# Reading a nanobody interface on a PhzF family protein

The target is a PhzF family phenazine biosynthesis protein from Betaproteobacteria, or possibly one domain of it.

Target sequence: MWIVAQLNDAASVLDLRPDFARLADLERRLGVTGLTVFGAREHGDDAAIEVRTFAPSCGVEEDPVCGSGNGSVAAFQWRRGLLPPGGTEYVAAQGRCVGRDGRVKISVDTNGTVSVGGSCVTSVEGSLTL

Starting nanobody: QVQLQESGGGLVQAGGSLTLSCAVSGLTFSNYNMGWFRQAPGKEREFVAAIAAFGGRPYYTDSVKGRFTISRDNAKNTVFLQMNSLKPEDTAVYYCAARNFTPSGKLSNPERYDYWGQGTQVTVSS

Backbone model:
Amino acid sequence: MWIVAQLNDAASVLDLRPDFARLADLERRLGVTGLTVFGAREHGDDAAIEVRTFAPSCGVEEDPVCGSGNGSVAAFQWRRGLLPPGGTEYVAAQGRCVGRDGRVKISVDTNGTVSVGGSCVTSVEGSLTL
Amino acid sequence: QVQLQESGGGLVQAGGSLTLSCAVSGLTFSNYNMGWFRQAPGKEREFVAAIAAFGGRPYYTDSVKGRFTISRDNAKNTVFLQMNSLKPEDTAVYYCAARNFTPSGKLSNPERYDYWGQGTQVTVSS
Repeated sequence: MWIVAQLNDAASVLDLRPDFARLADLERRLGVTGLTVFGAREHGDDAAIEVRTFAPSCGVEEDPVCGSGNGSVAAFQWRRGLLPPGGTEYVAAQGRCVGRDGRVKISVDTNGTVSVGGSCVTSVEGSLTL
Repeated sequence: QVQLQESGGGLVQAGGSLTLSCAVSGLTFSNYNMGWFRQAPGKEREFVAAIAAFGGRPYYTDSVKGRFTISRDNAKNTVFLQMNSLKPEDTAVYYCAARNFTPSGKLSNPERYDYWGQGTQVTVSS
């Protein structure tokens, strides 16, 4: 289970510097795996959103590429009406702040079923390392 | 062997329309961002339009916004450029190009495109 937060833009996502000790305490108190944040990238970029995933209580301060985190972002976007009503596919960028250049394929069908990296999130959940 | 083959170029009067097509083989088309670039005689090659591998989000250079529409048909491994309200300044050789979705960078950057077509001539007369 992920806390999902939308930030103003990709720059805000990339500038975020979490207090991992405090975040780990919050994760334990709430019984959640961690925090995934996202923000829109500029028009004409290769990826639609920037994503960062933090799970310090699980021993991972920042996950370079997190499939379940990206799946939770897509579910958040769907529930908040942030995606086209006919379903969509897009690319998320993740991992720049930890030295990776990750790209994750995300699909959301007309029923709101999320697939990450070509896998359906409702059937199989996994992380991608690129 | 990867091949990109443009078609649909020709001579057209100003204000007219053309549709360019680019048939792609030798790659998994659905994983590629597709771009159209053009080069007029004596000028640098310039970005025209791109369409994302996933979701089909288009991106256009300012001078063609509202006049050109890029689209793709993954079942036919084809990308299209519908050009309306053509002007003499649109005269150029038009190139189709492909780049995988995994490399980072702006879709307008020609250096990120690994595969290029041979080009098709578009000439817009006054």

The site on the target combines strand residues T88 to V91 and R103 to K105 with loop residues E42 to D46, R100 and D101. The nanobody meets it with two binding loops, CDR2 and CDR3. Numbering runs sequentially along each chain, without an antibody scheme.

Every structure and outcome here is a computer prediction, untested by experiment. Each mutant is made from, and compared with, the best design so far, and all mutations are in the binder.

## 1. T102I

T102, in CDR3, only grazes target R103. What is the verdict on T102I?

It is predicted to be detrimental. The mutant cannot be placed reliably on the target, and so faint an original contact does not explain why.

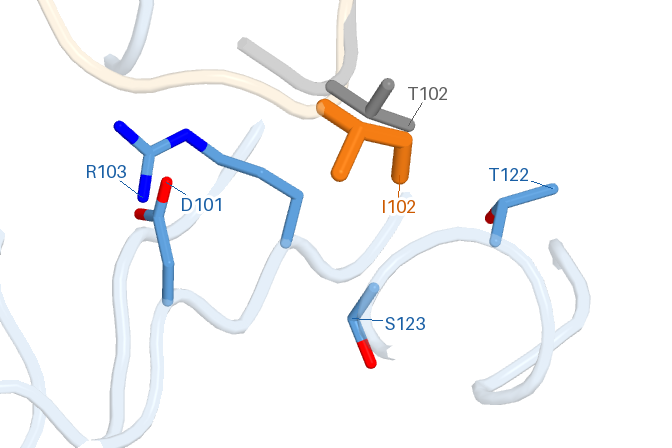
T102I near target D101, R103, T122 and S123, with the old side chain gray, the new one orange and target residues blue. Dashes in these pictures mark polar contacts in a single prediction; some don't hold up in repeat predictions, and the text doesn't count them.

## 2. G105Y

The backbone of G105, in CDR3, hydrogen-bonds to target D46. Would G105Y hurt binding?

Yes, it is predicted to hurt, and no dependable pose emerges. Glycine may allow a close approach or backbone turn that tyrosine cannot manage.

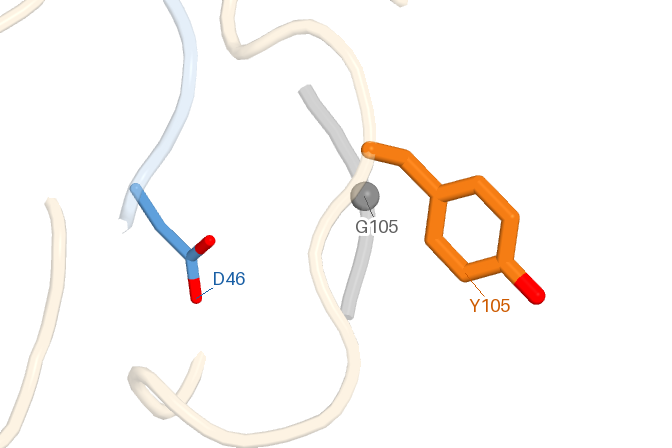
G105Y beside target D46.

## 3. F54Q and Y59E

In CDR2, F54 lies against target E89, Y90, V91 and K105, and Y59 against H43 and G44. Should F54Q with Y59E be kept or cut, or is it immaterial?

Cut it, as predicted binding worsens. The binder's position becomes uncertain. Losing aromatic packing and adding negative charge near an acidic loop could both matter, but the effects cannot be separated.

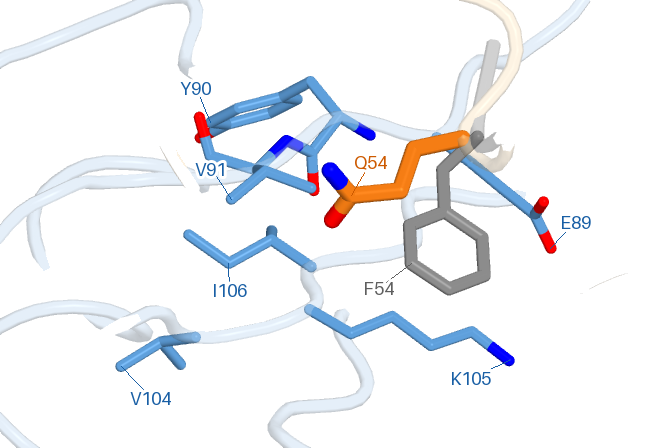
F54Q with target E89 to V91 and V104 to I106, the mutant overlaid on the earlier design's pose.

## 4. S104W

S104, in CDR3, hydrogen-bonds to target D101. With S104W swapped in, does the binder hold on any differently?

Yes, it is expected to lose hold, and no convincing complex forms. A rigid, largely nonpolar ring is probably a poor partner for aspartate.

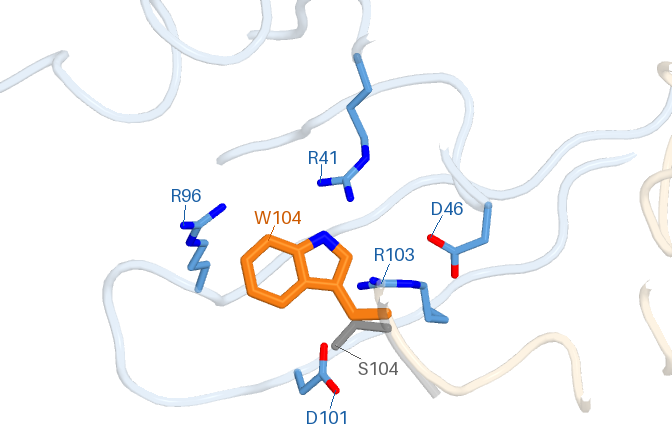
S104W among target R41, D46, R96, D101 and R103.

## 5. Y59R and T102A

Y59 rests on target H43 and G44, while T102 skims target R103. Imagine a mutant differing only by Y59R and T102A. How would its affinity compare?

Its computed affinity is lower, with no trustworthy pose. Both positions have appeared in unfavorable mutants already, so either mutation could be responsible.

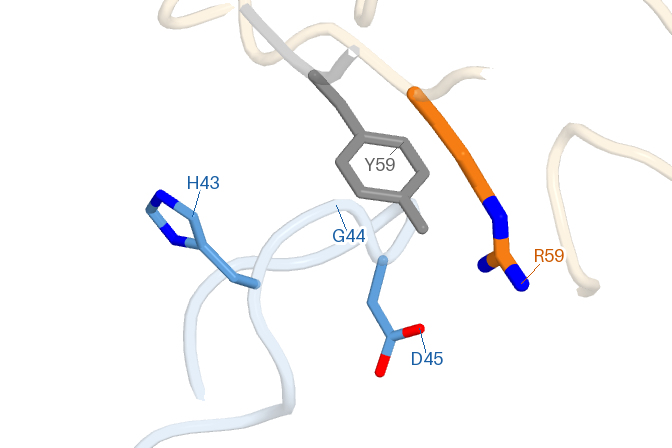
Y59R next to target H43, G44 and D45.

## 6. K106Y

K106, in CDR3, forms salt bridges with target E42 and D45 and lies against the latter. What is the verdict on K106Y?

The prediction is unfavorable, and the docking is unresolved. Tyrosine has no positive charge to offer these acidic residues, which likely accounts for the loss.

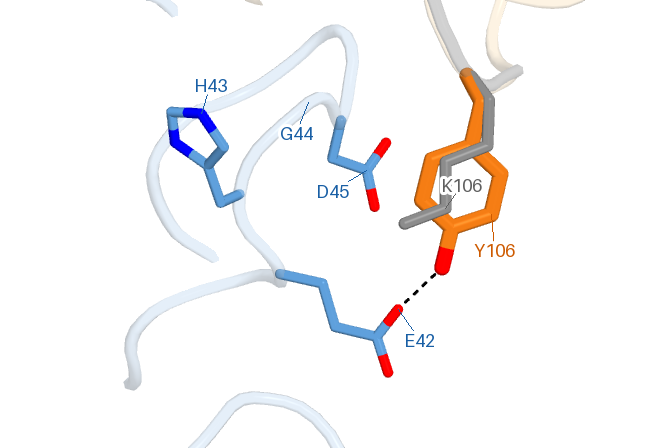
K106Y alongside target E42 to D45.

## 7. L107N

L107, in CDR3, makes a backbone-to-backbone hydrogen bond with target G44 and leans on D46. Would L107N weaken the interaction?

Yes, in the prediction it does, leaving no reliable pose. Asparagine has the same backbone groups, so leucine's nonpolar shape may be what positions the bond.

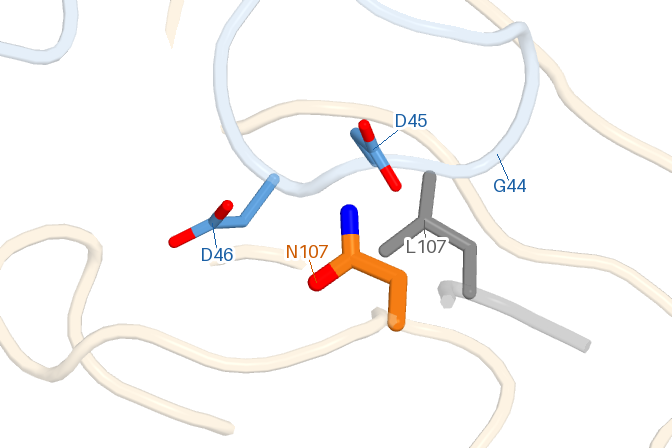
L107N near target G44, D45 and D46.

## 8. F101L

F101, in CDR3, packs against target V91 and R103. What is the call on F101L: keep, cut or indifferent?

Cut, since modelled binding worsens and the arrangement becomes doubtful. Leucine is still hydrophobic, but probably lacks the broad, flat face needed to cover these strand residues.

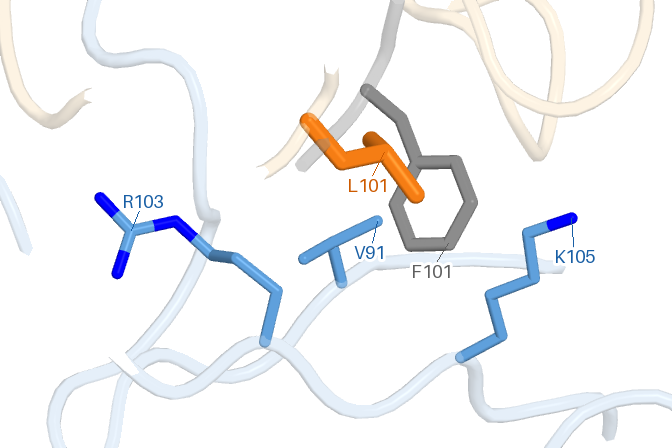
F101L facing target V91, R103 and K105.

## 9. L107D

L107 still bonds to the backbone of target G44 and touches D46. Does L107D change the binder's grip?

Yes, the predicted grip loosens, and no pose is well supported. Aspartate gives up leucine's packing, as asparagine does, and may also be repelled by target D45 and D46.

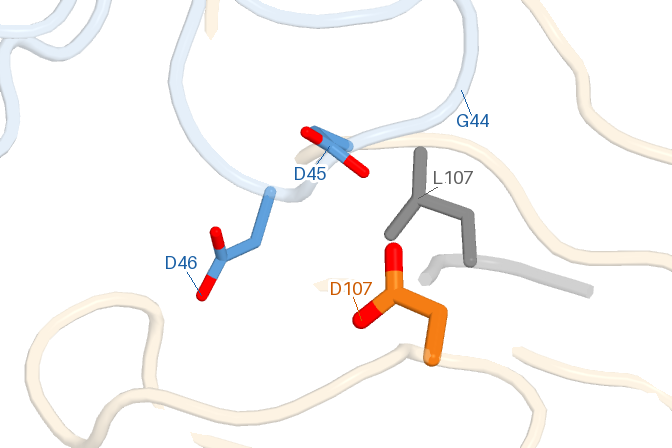
L107D by target G44, D45 and D46.

## 10. R57G

R57, in CDR2, lies against target A48. If R57G is the only difference, how does affinity compare?

It is predicted to be lower, with the binder's placement unclear. Glycine removes both reach and positive charge near an acidic region, and may also make the loop too flexible.

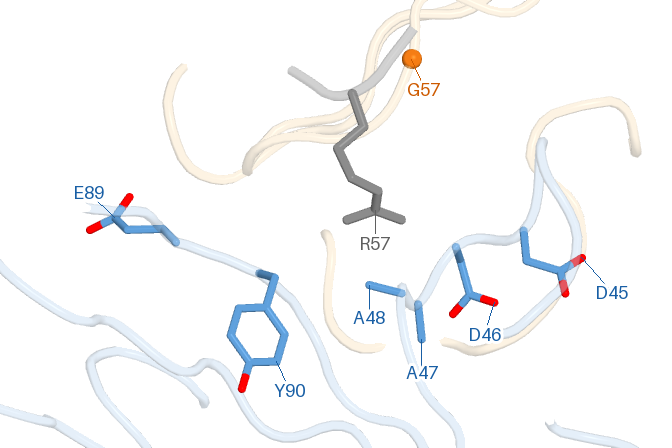
R57G with target D45 to A48, E89 and Y90.

## 11. S104R and K106R

S104 hydrogen-bonds to target D101, and K106 pairs with target E42 and D45. What is the verdict on S104R with K106R?

The pair is predicted to be beneficial, and this mutant becomes the best design so far. R104 now packs against target D101. R106 retains the salt bridges, hydrogen-bonds to the backbone of target H43 and rests on G44. Arginine's broad charged tip can engage several oxygens at once, which plausibly suits these acidic loops, though neither mutation can be credited alone.

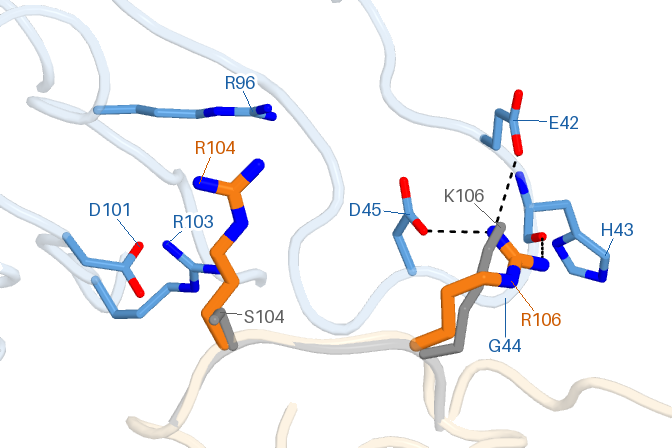
S104R and K106R amid target E42 to D45, R96, D101 and R103.

## 12. F54R and R57S

F54 covers target E89, Y90, V91 and K105, while R57 now only brushes A48. Would F54R with R57S hurt binding?

Yes, the predicted loss is large, and no credible pose remains. Arginine at 54 trades a ring for a positive charge near target K105, while serine at 57 sheds length and charge. Either could contribute.

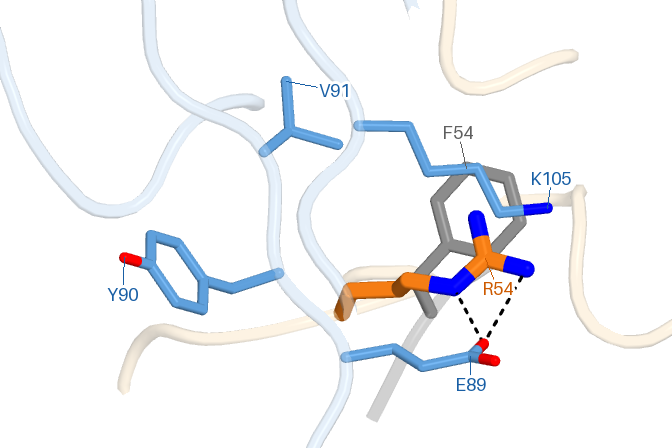
F54R opposite target E89, Y90, V91 and K105.

## 13. F101W

In the best design so far, F101 makes only glancing contact with target D46, V91 and R103. Is F101W one to keep, cut or shrug at?

Keep it: predicted binding improves, and it is carried forward. W101 packs against target V91, R103, V104 and K105. The larger ring probably spans the valines and the hydrocarbon stems of arginine and lysine better. That fits the order seen here, with leucine below phenylalanine and tryptophan above it.

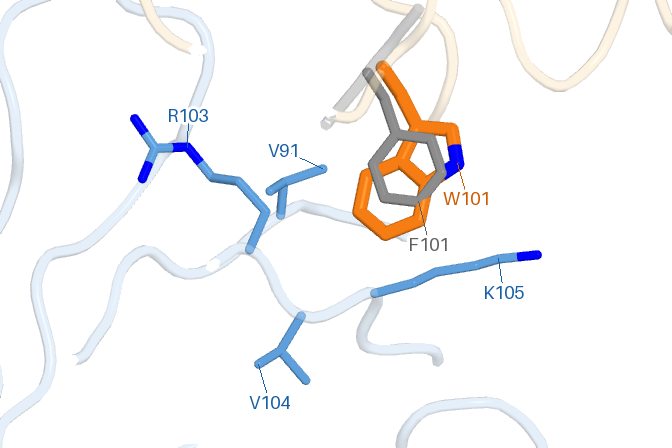
F101W with target V91, R103, V104 and K105.

## 14. Y59A and L107Y

Y59 sits on target H43 and G44, and L107 bonds to the G44 backbone and contacts D46. With Y59A and L107Y swapped in, does the hold change?

Yes, it is expected to weaken greatly, and the binder finds no convincing placement. One mutation removes a ring from this target loop and the other may crowd it, but their shares are unknown.

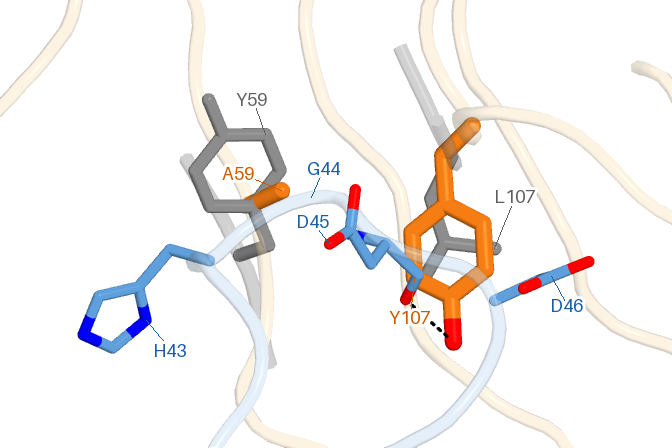
Y59A and L107Y around target H43 to D46.

## 15. P103T

The binder's P103, in CDR3, has only marginal contact with target D46. Picture a mutant differing by P103T alone. How would its affinity compare?

Its modelled affinity is higher, so it becomes the best design so far. T103 touches target D46 just as faintly, so direct contacts do not explain the gain. Removing proline's backbone constraint may let CDR3 settle better.

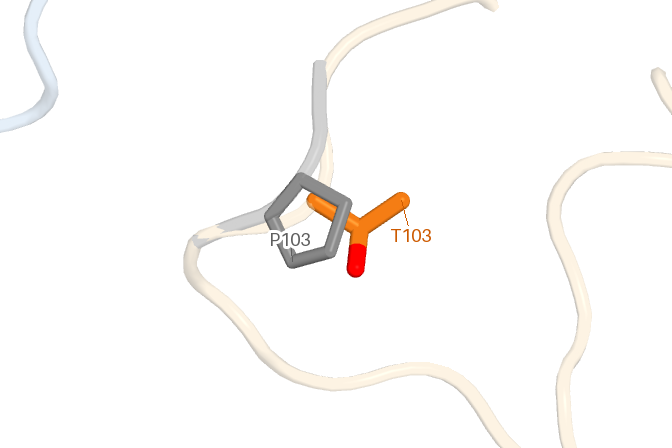
P103T, with no target residue near enough to be drawn.

## 16. L107I

L107 now packs against both target G44 and D46, alongside its backbone bond to G44. What is the verdict on L107I?

It is computed to be detrimental. I107 keeps the bond and packing with G44 but loses D46, and binder P58 loses a backbone hydrogen bond to target H43. Isoleucine branches closer to the backbone, suggesting that leucine's shape matters as well as its hydrophobicity.

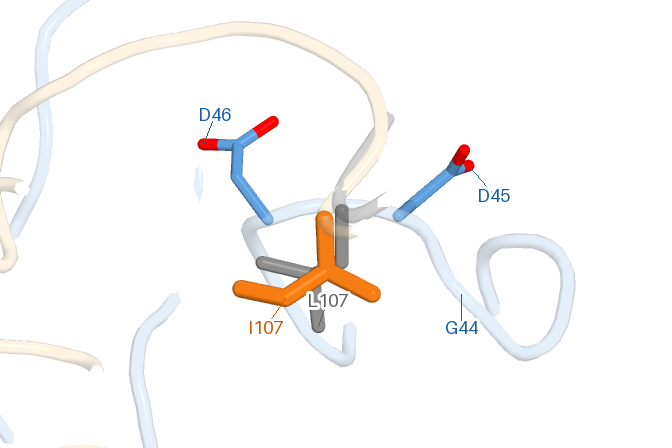
L107I beside target G44, D45 and D46.

## 17. R57F and Y59R

R57 now hydrogen-bonds to target H43 and lies against it, while Y59 rests on H43 and G44. Would R57F with Y59R hurt binding?

Yes, it is predicted to hurt. F57 makes no persistent target contact, although R59 still packs on H43 and G44. Binder P58 loses its bond to H43, binder L107 loses its packing on G44 and D46, and binder R104 comes close to the like-charged target R103. The interface seems to shift, though neither mutation can be blamed alone.

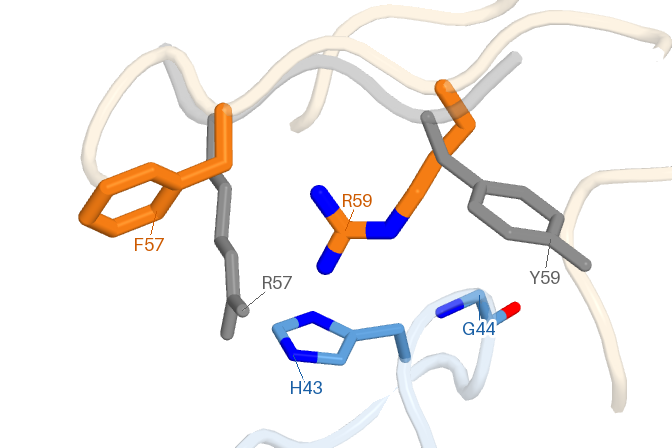
R57F and Y59R near target H43 and G44.

## What this target wants

The best design overall is mutant 15, carrying F101W, P103T, S104R and K106R. Its predicted binding is far better than the starting nanobody's, and its interface is modelled with confidence.

Final sequence: QVQLQESGGGLVQAGGSLTLSCAVSGLTFSNYNMGWFRQAPGKEREFVAAIAAFGGRPYYTDSVKGRFTISRDNAKNTVFLQMNSLKPEDTAVYYCAARNWTTRGRLSNPERYDYWGQGTQVTVSS

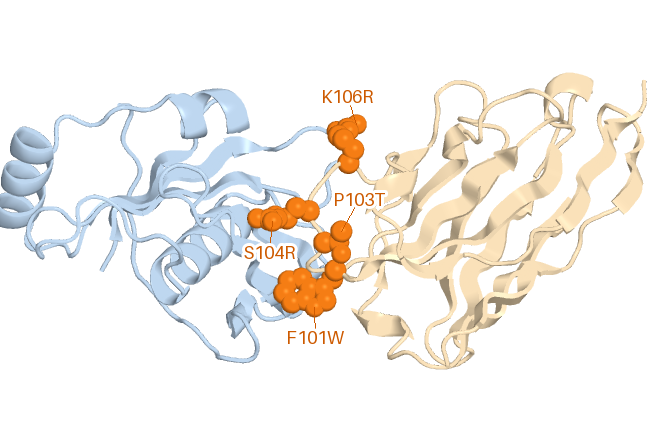
The whole final complex, with the target pale blue, the binder pale orange and side chains that differ from the start as orange spheres.

On the target's strands, the predictions favor broad aromatic side chains. Binder W101 covers V91, R103, V104 and K105, while binder F54 lies on E89, V91 and K105.

At the acidic loops, they favor positive charge. Binder R106 forms salt bridges with target E42 and D45, and binder R104 ends up forming one with target D101, although the two arginines are only tried together.

Along target H43 to D46, they favor backbone hydrogen bonds supported by well-fitting side chains. Binder G105 bonds to D46, and L107 bonds to G44 while packing on G44 and D46. Binder R57 and the P58 backbone bond to H43, with Y59 resting on H43 and G44. The preference for threonine over proline at binder position 103, and over isoleucine at 102, has no clear contact explanation.

The predictions argue against bulky aromatics at binder positions 104 to 106, leucine at 101, glycine at 57, and polar, acidic or differently branched replacements for L107. They also favor leaving F54 and Y59 intact, though that evidence comes entirely from double mutants.